Q: What chemical problem does this site on SlyX, a protein from Gammaproteobacteria, pose?

A: The site is helical, with exposed leucines and isoleucines running between glutamines and charged residues. A binder has to cover that greasy stripe while accommodating its polar edges. All structures and binding effects here come from computation, not experiment.

Q: The target sequence is: MTEDRLEKLETLLAHQDETLRQLNDALYKQQLQIQGLRDEIDALRHRVESAEQPAPDALPGHELPPHY

The starting binder is: SSLIERARRALAETEALKRRAASLLRRVIRAINGDDDDDDDDDIDIDDVEDRAERAVKGRPGLLESIRALKTLLNLVKKNEEIIIILMFIFFFN

This is the structural model for those sequences.
């Protein structure tokens, strides 16, 4: 086995390691996006539910504080 | 756990988010239209829906803003899903 072959194998392994790191980072960024999108969709669901409440706001009383 | 397993879980979460966003969008559209437009054509003309909403739901400006936000969120979820699918193909072919 020549030293030239070994050098090429080591270069390929370094490229594969970098590629795996980049894929891991990209996936992590997508997972963060999913969490943010979930939170926004949940907040929007609450807004839609509030907008569906009968108008007029028939009760002048203040409702319970919203949960955050 | 492996990258592939994490990607599968993320994909399942994006699928669930797509369903929730689509269901919420249909719920809002039904509230705006008053009658059900039930045709299953792939896309409702969202710009037309917004114009109709401005005329029909003057007391509910939050619904129009909700449609615009849902359009943006649904597009972001679809892009996120596409990226995850690409990552899974890269994982399987490397």
């Amino acid at each position: 086995m020549t030293e030239d072959r070994l050098e090429k194998l080591e270069t390929l392994l370094a490229h594969q390691d970098e590629t795996l790191r980049q894929l891991n980072d990209a996936l992590y960024k997508q997972q963060l996006q999913i969490q943010g999108l979930r939170d926004e969709i949940d907040a929007l669901r609450h807004r839609v539910e509030s907008a569906e409440q009968p108008a007029p706001d028939a009760l002048p009383g203040h409702e319970l504080p919203p949960h955050y | 756990s492996s990258l592939i397993e994490r990607a599968r879980r993320a994909l399942a979460e994006t699928e669930a988010l797509k369903r929730r966003a689509a269901s919420l969008l249909r719920r809002v559209i039904r509230a705006i239209n008053g009658d059900d437009d039930d045709d299953d054509d792939d896309d409702i003309d969202i710009d037309d829906v917004e114009d109709r909403a401005e005329r029909a739901v003057k007391g509910r400006p939050g619904l129009l803003e909700s449609i615009r936000a849902l359009k943006t969120l649904l597009n972001l979820v679809k892009k996120n899903e596409e990226i995850i699918i690409i990552l899974m193909f890269i994982f399987f072919f490397n």

How do they meet?

A: The binder's first and third helices lie along the stripe in the model. Each mutant is compared with the parent, meaning the best design so far.

Q: Does the A10->I mutant bind better or worse than the parent?

A: Worse; predicted binding drops. Binder A10, in the first helix, only grazes target L27, Q31 and I34. The mutant has no reliable pose, but a branched hydrocarbon may fit this partly polar spot poorly.

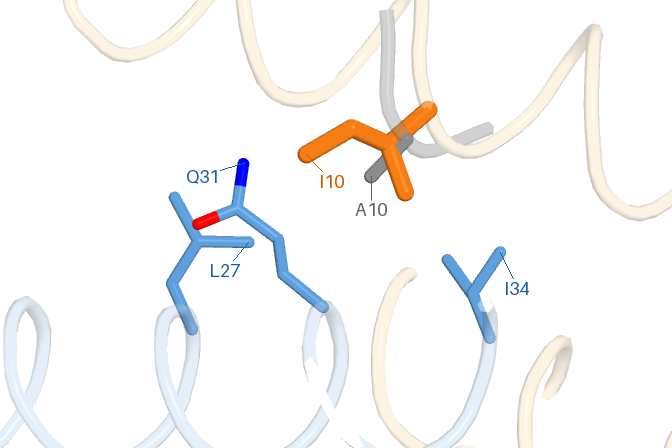
Binder A10->I overlaid on the parent's pose by target L27, Q31 and I34, with the old side chain gray, the new one orange and target residues blue. The close-ups each come from a single predicted structure, whose polar contacts are dashed; the text follows the consensus of the predictions, so the two can differ.

Q: How does R6->Q alter the interaction?

A: It leaves predicted binding about the same. Binder R6, in the first helix, hydrogen-bonds to target N24 and Q31 and rests against L27. Glutamine can also hydrogen-bond, though its placement is too uncertain to say that it does.

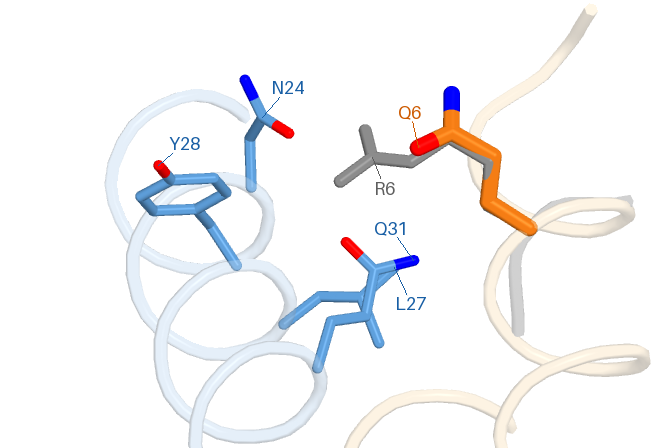
Binder R6->Q with target N24, L27, Y28 and Q31.

Q: Any benefit from L24->F + L63->F + S66->A + F91->Y?

A: None; the set is a predicted liability. In the parent, binder L24 meets target L44, R45 and V48. On the third helix, L63 meets target A51, S66 skims L44 and V48, and F91 covers L23. No dependable pose emerges, and no single substitution can be blamed.

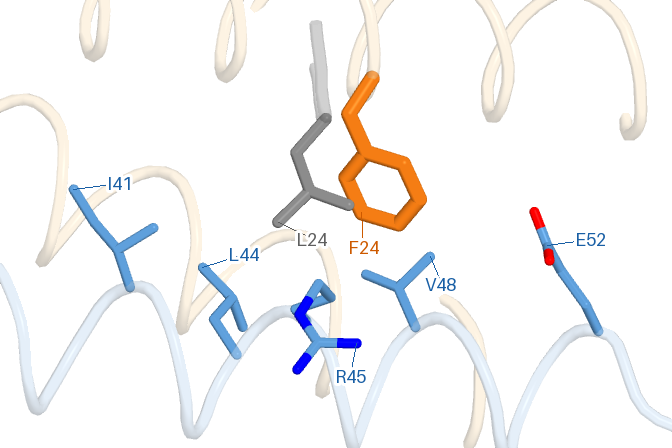
Binder L24->F overlaid on the parent's pose by target I41, L44, R45, V48 and E52.

Q: Would L24->E alone be a step backward?

A: More like standing still, by prediction. The pose changes, however: binder residue 24 leaves target L44, R45 and V48 and touches distant T19. A charge may be unwelcome on the original greasy patch, so the tie does not make the residues interchangeable.

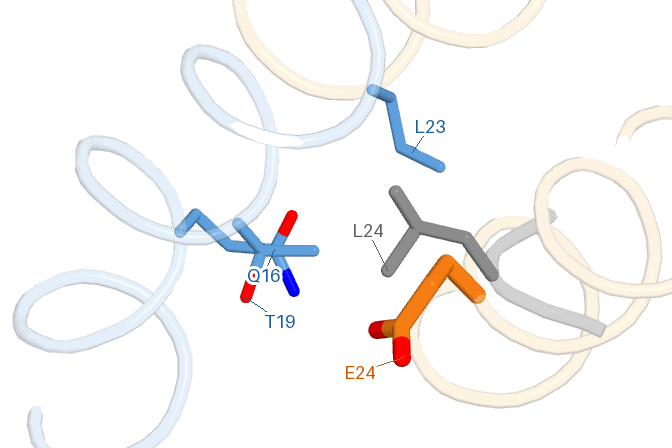
Binder L24->E, with the parent overlaid on the new pose, by target Q16, T19 and L23.

Q: Is R60->A better or worse?

A: Worse, according to the model. Binder R60 sits in a loop and just brushes target A51, and the mutant cannot be placed reliably. So faint a contact does not explain the loss.

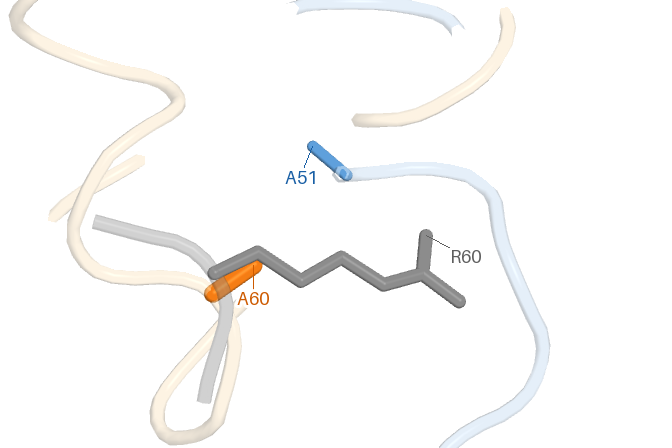
Binder R60->A overlaid on the parent's pose by target A51.

Q: What does R27->M do to the interaction?

A: The predicted interaction is diminished. Binder R27, in the first helix, forms salt bridges with target E49 and E52. Methionine is long but uncharged and cannot replace them, a plausible cause, although its pose is unresolved.

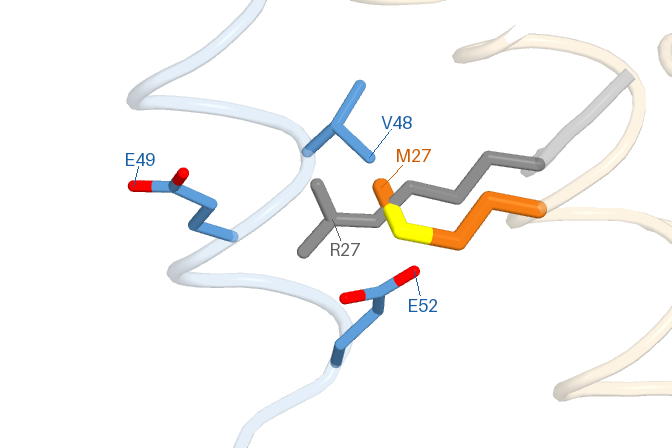
Binder R27->M overlaid on the parent's pose by target V48, E49 and E52.

Q: Any gain from I83->H?

A: None; it is expected to hurt. Binder I83, in the third helix, leans on target Q30. A polar ring may cover that side chain less well, but there is no trustworthy pose to check.

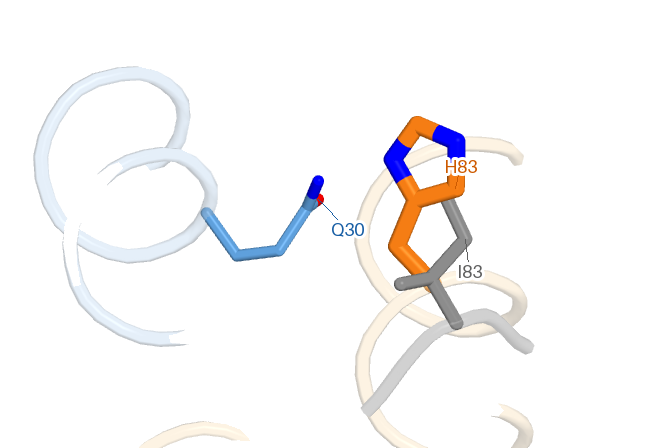
Binder I83->H overlaid on the parent's pose by target Q30.

Q: Would R6->H set the binder back?

A: Yes, computed binding worsens, with no clear pose. Histidine may be too short or rigid to reach target N24 and Q31 as arginine does. Since glutamine is tolerated here, flexibility could matter more than charge.

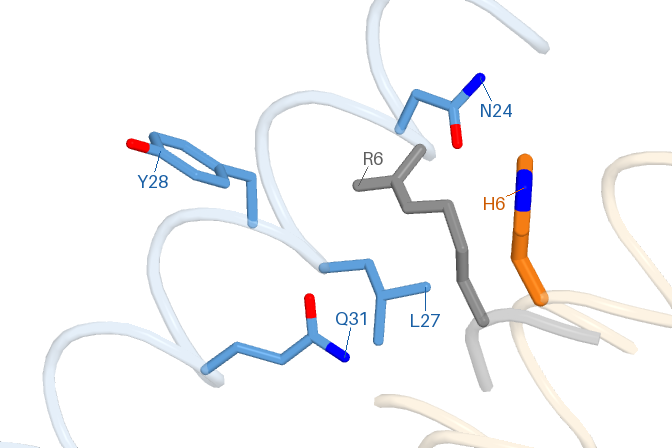
Binder R6->H with target N24, L27, Y28 and Q31.

Q: If I order V77->Y, should I expect better or worse binding?

A: Worse, by prediction. Binder V77, in the third helix, sits against target L37 on the stripe. Tyrosine's position is uncertain, but its large ring may crowd the helices apart.

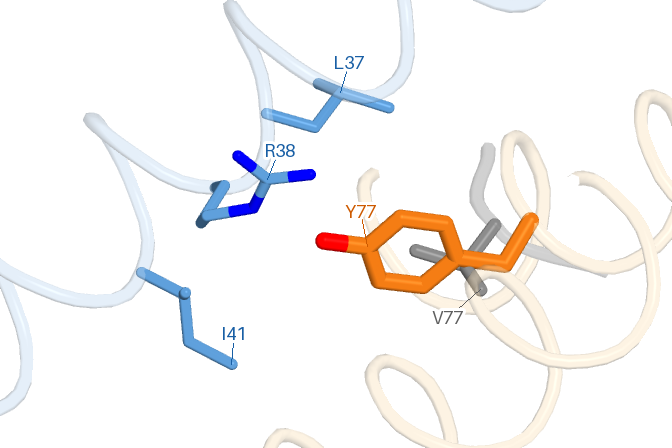
Binder V77->Y with target L37, R38 and I41.

Q: How does S66->I change the interaction?

A: The predicted interaction is enhanced, and this mutant becomes the parent. Binder S66 hardly reaches target L44 and V48, whereas isoleucine packs against R47 and V48. It probably fills an underused space with nonpolar surface. Binder R27 loses its packing against target E52 but keeps the salt bridge.

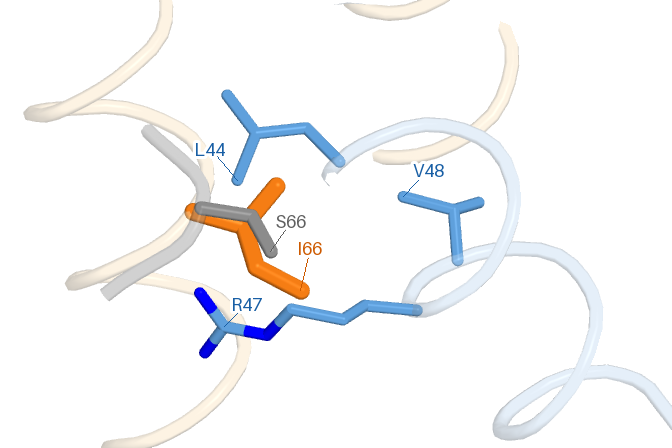
Binder S66->I with target L44, R47 and V48.

Q: Does N80->E bring any benefit?

A: No, it is a modelled liability. Binder N80, in the third helix, hydrogen-bonds to both the backbone and side chain of target Q30 and touches I34. The mutant's pose is unsettled, but glutamate is longer and cannot donate hydrogen bonds, which may break that arrangement.

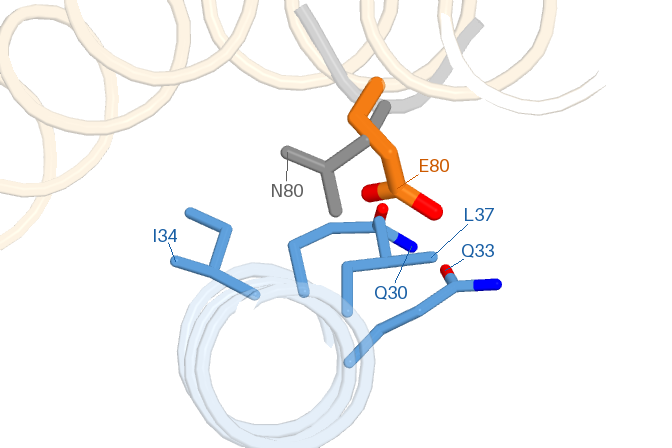
Binder N80->E overlaid on the parent's pose by target Q30, Q33, I34 and L37.

Q: Would E13->P be a step backward?

A: Yes, predicted binding worsens sharply, and no reliable pose remains. Binder E13 lies against target I34 and forms a salt bridge with R38. Proline removes the charge and probably distorts the first helix too.

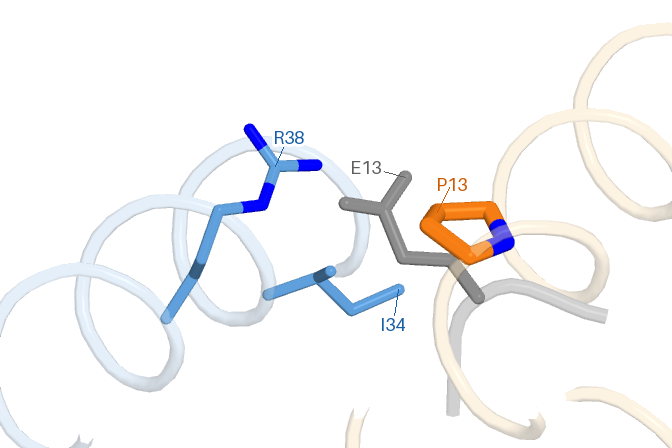
Binder E13->P overlaid on the parent's pose by target I34 and R38.

Q: Is L76->I better or worse than the parent?

A: Neither; it is predicted to be about the same. This third-helix residue keeps its contact with target L37 and adds Q33, to which binder N80 also gains a hydrogen bond. The extra contacts bring no evident advantage, and L76 stays.

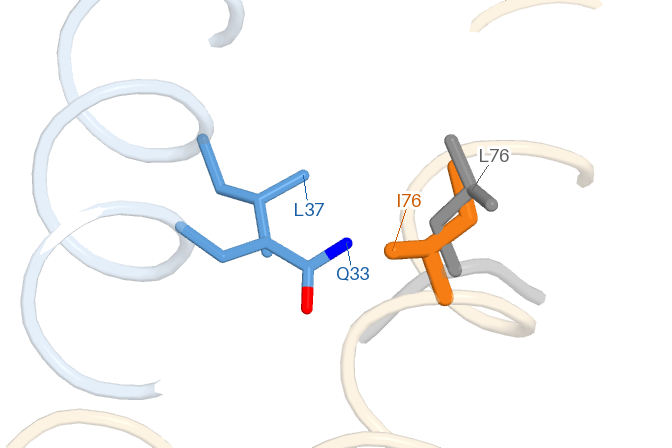
Binder L76->I with target Q33 and L37.

Q: What is the effect of R20->K?

A: The computed interaction is essentially unaltered. Binder R20, in the first helix, pairs with target D42 but sits near the like charges of R38 and R45. Lysine loses the salt bridge and stays close only to R45, so lost attraction and reduced repulsion may cancel.

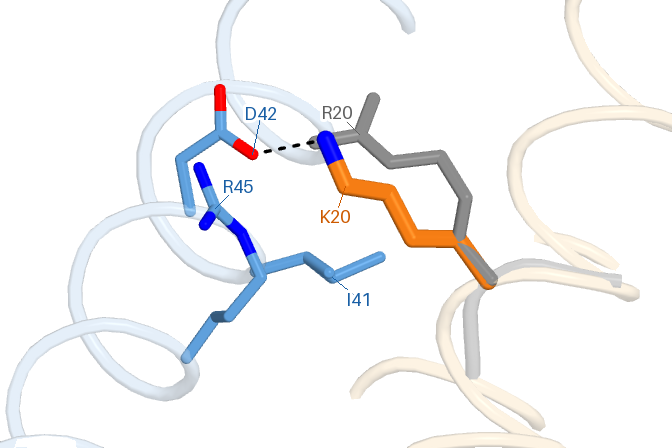
Binder R20->K, with the parent overlaid on the new pose, by target I41, D42 and R45.

Q: Any benefit from L17->A?

A: None; the predicted penalty is large. Binder L17, midway along the first helix, packs against target R38 and I41. The mutant has no credible pose, and alanine would presumably leave a hollow in the middle of the interface.

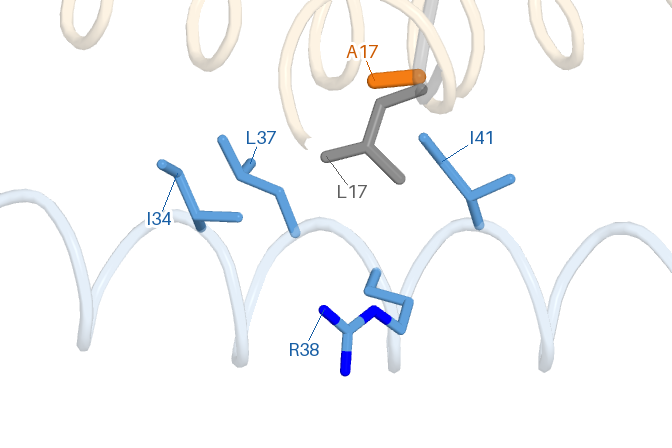
Binder L17->A overlaid on the parent's pose by target I34, L37, R38 and I41.

Q: Would R27->K lose ground?

A: Yes, modelled binding worsens, and the pose is doubtful. Binder R27 bridges target E49 and E52 despite nearby R45. Lysine keeps the charge, so this result and methionine's together suggest that arginine's reach and forked tip matter.

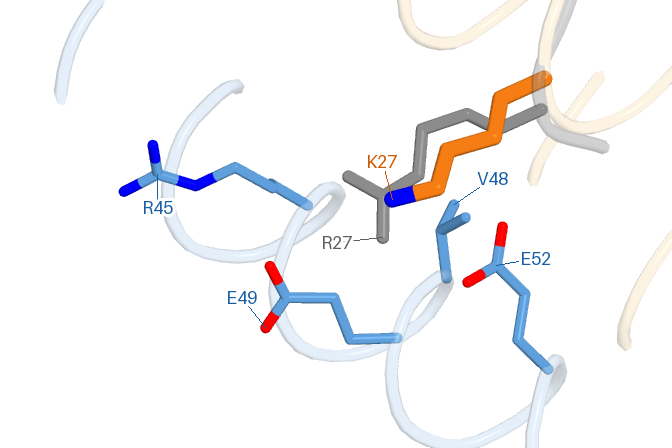
Binder R27->K with target R45, V48, E49 and E52.

Q: Does T14->L bind better or worse?

A: Far better, by prediction, and it becomes the parent. Both side chains touch target I34, but leucine offers more nonpolar surface and favors a helix more than threonine does, either of which could help. Elsewhere, binder R20 gains contact with target I41 and N80 a hydrogen bond to Q33, while binder L17 loses target I41 and V77 loses L37. The contacts alone do not explain so large a gain.

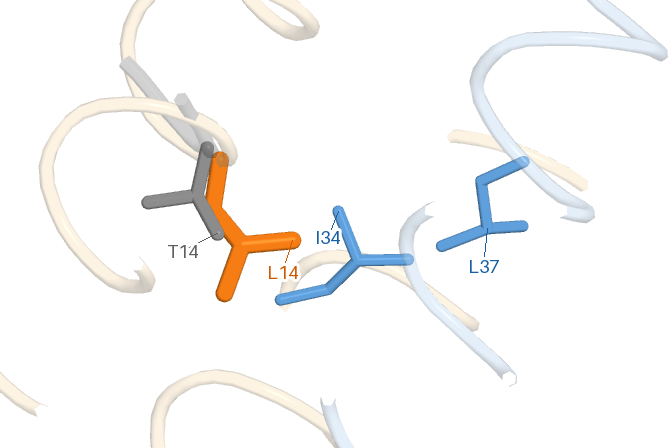
Binder T14->L with target I34 and L37.

Q: How does R60->L affect the interaction?

A: It is greatly diminished in the model. The loop arginine only skims target A51, and leucine makes no lasting contact. With alanine also unfavorable, arginine may support the binder's own shape or charge, but the contacts give no answer.

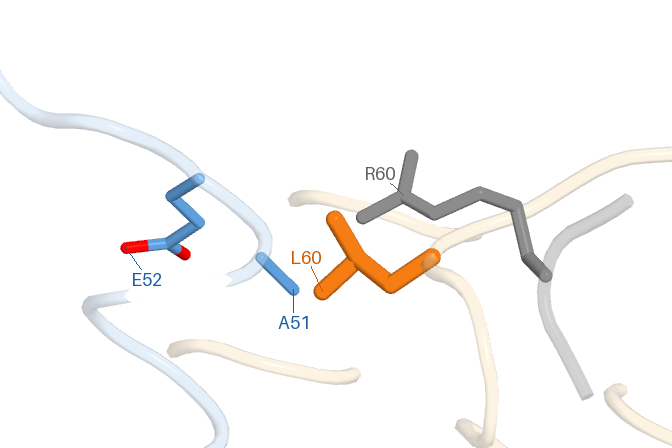
Binder R60->L, with the parent overlaid on the new pose, by target A51 and E52.

Q: Any benefit from A10->N + R20->E + A31->I + N94->Q?

A: Yes, a predicted benefit, and all four are kept. Where binder A10 just grazes target I34, N10 hydrogen-bonds to Q30 and the backbone of L27 and packs against Q31 and I34. That polar bonding is something the earlier isoleucine cannot offer.

Binder E20 forms salt bridges with target R38 and R45, arginine's like-charged neighbors, though it gives up packing on I41 and now faces the like charge of D42. In the first helix, binder I31 reaches target A51 and E52, where alanine has no stable contact. Terminal Q94 remains marginal, brushing target L20 as well as Q16 and T19.

Elsewhere, binder L3 gains target L27, and L17 and L24 gain I41, while binder N80 loses its bond to target Q33 and I83 its contact with Q30. No substitution can be credited alone.

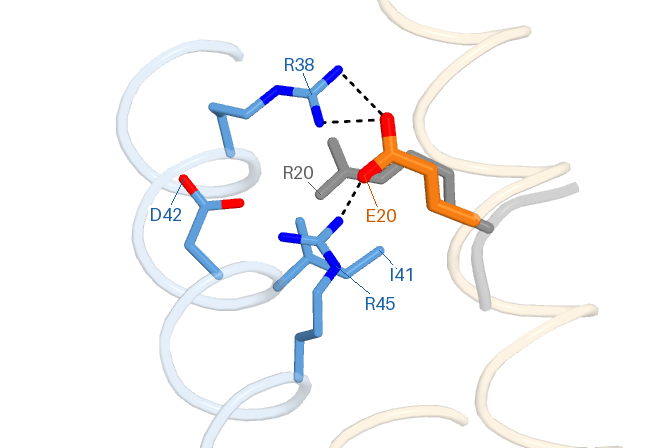
Binder R20->E with target R38, I41, D42 and R45.

Q: Which design is best overall?

A: That last mutant, carrying A10->N + T14->L + R20->E + A31->I + S66->I + N94->Q. It is predicted to bind far better than the start, with a confidently modelled interface.

Its sequence is: SSLIERARRNLAELEALKREAASLLRRVIRIINGDDDDDDDDDIDIDDVEDRAERAVKGRPGLLEIIRALKTLLNLVKKNEEIIIILMFIFFFQ

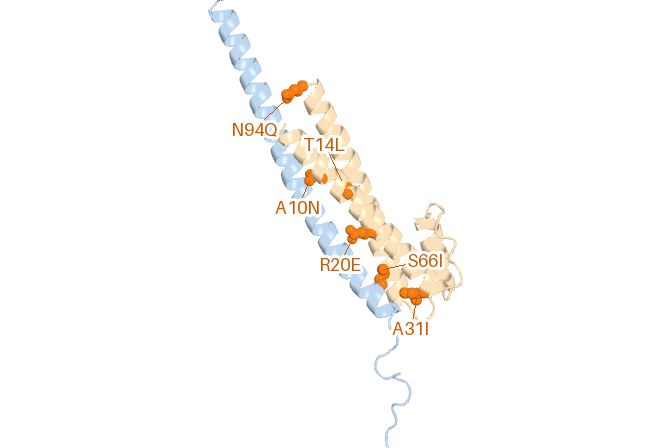
The final complex, with the target pale blue, the binder pale orange and side chains that differ from the start as orange spheres.

Q: What does this target want from a binder?

A: The predictions favor aliphatic cover along the stripe: binder L14 on target I34, L17 on L37 and I41, L24 on L44 and V48, and I66 on L44, R47 and V48. Binder L3, L87, I90 and F91 cover the end around target L23, though none is tested alone.

At the edges they favor matched polar groups: binder N80 bonding to target Q30, E13 pairing with R38, R27 with E52, and arginine or glutamine at binder position 6. Binder N10, E20 and I31 look well matched, but are supported only as part of a set.

They disfavor shrinking binder L17, proline at 13, isoleucine at 10, tyrosine at 77, glutamate at 80, and histidine at 6 or 83. They also favor keeping binder R27 and R60, even though R60 has almost no contact with the target.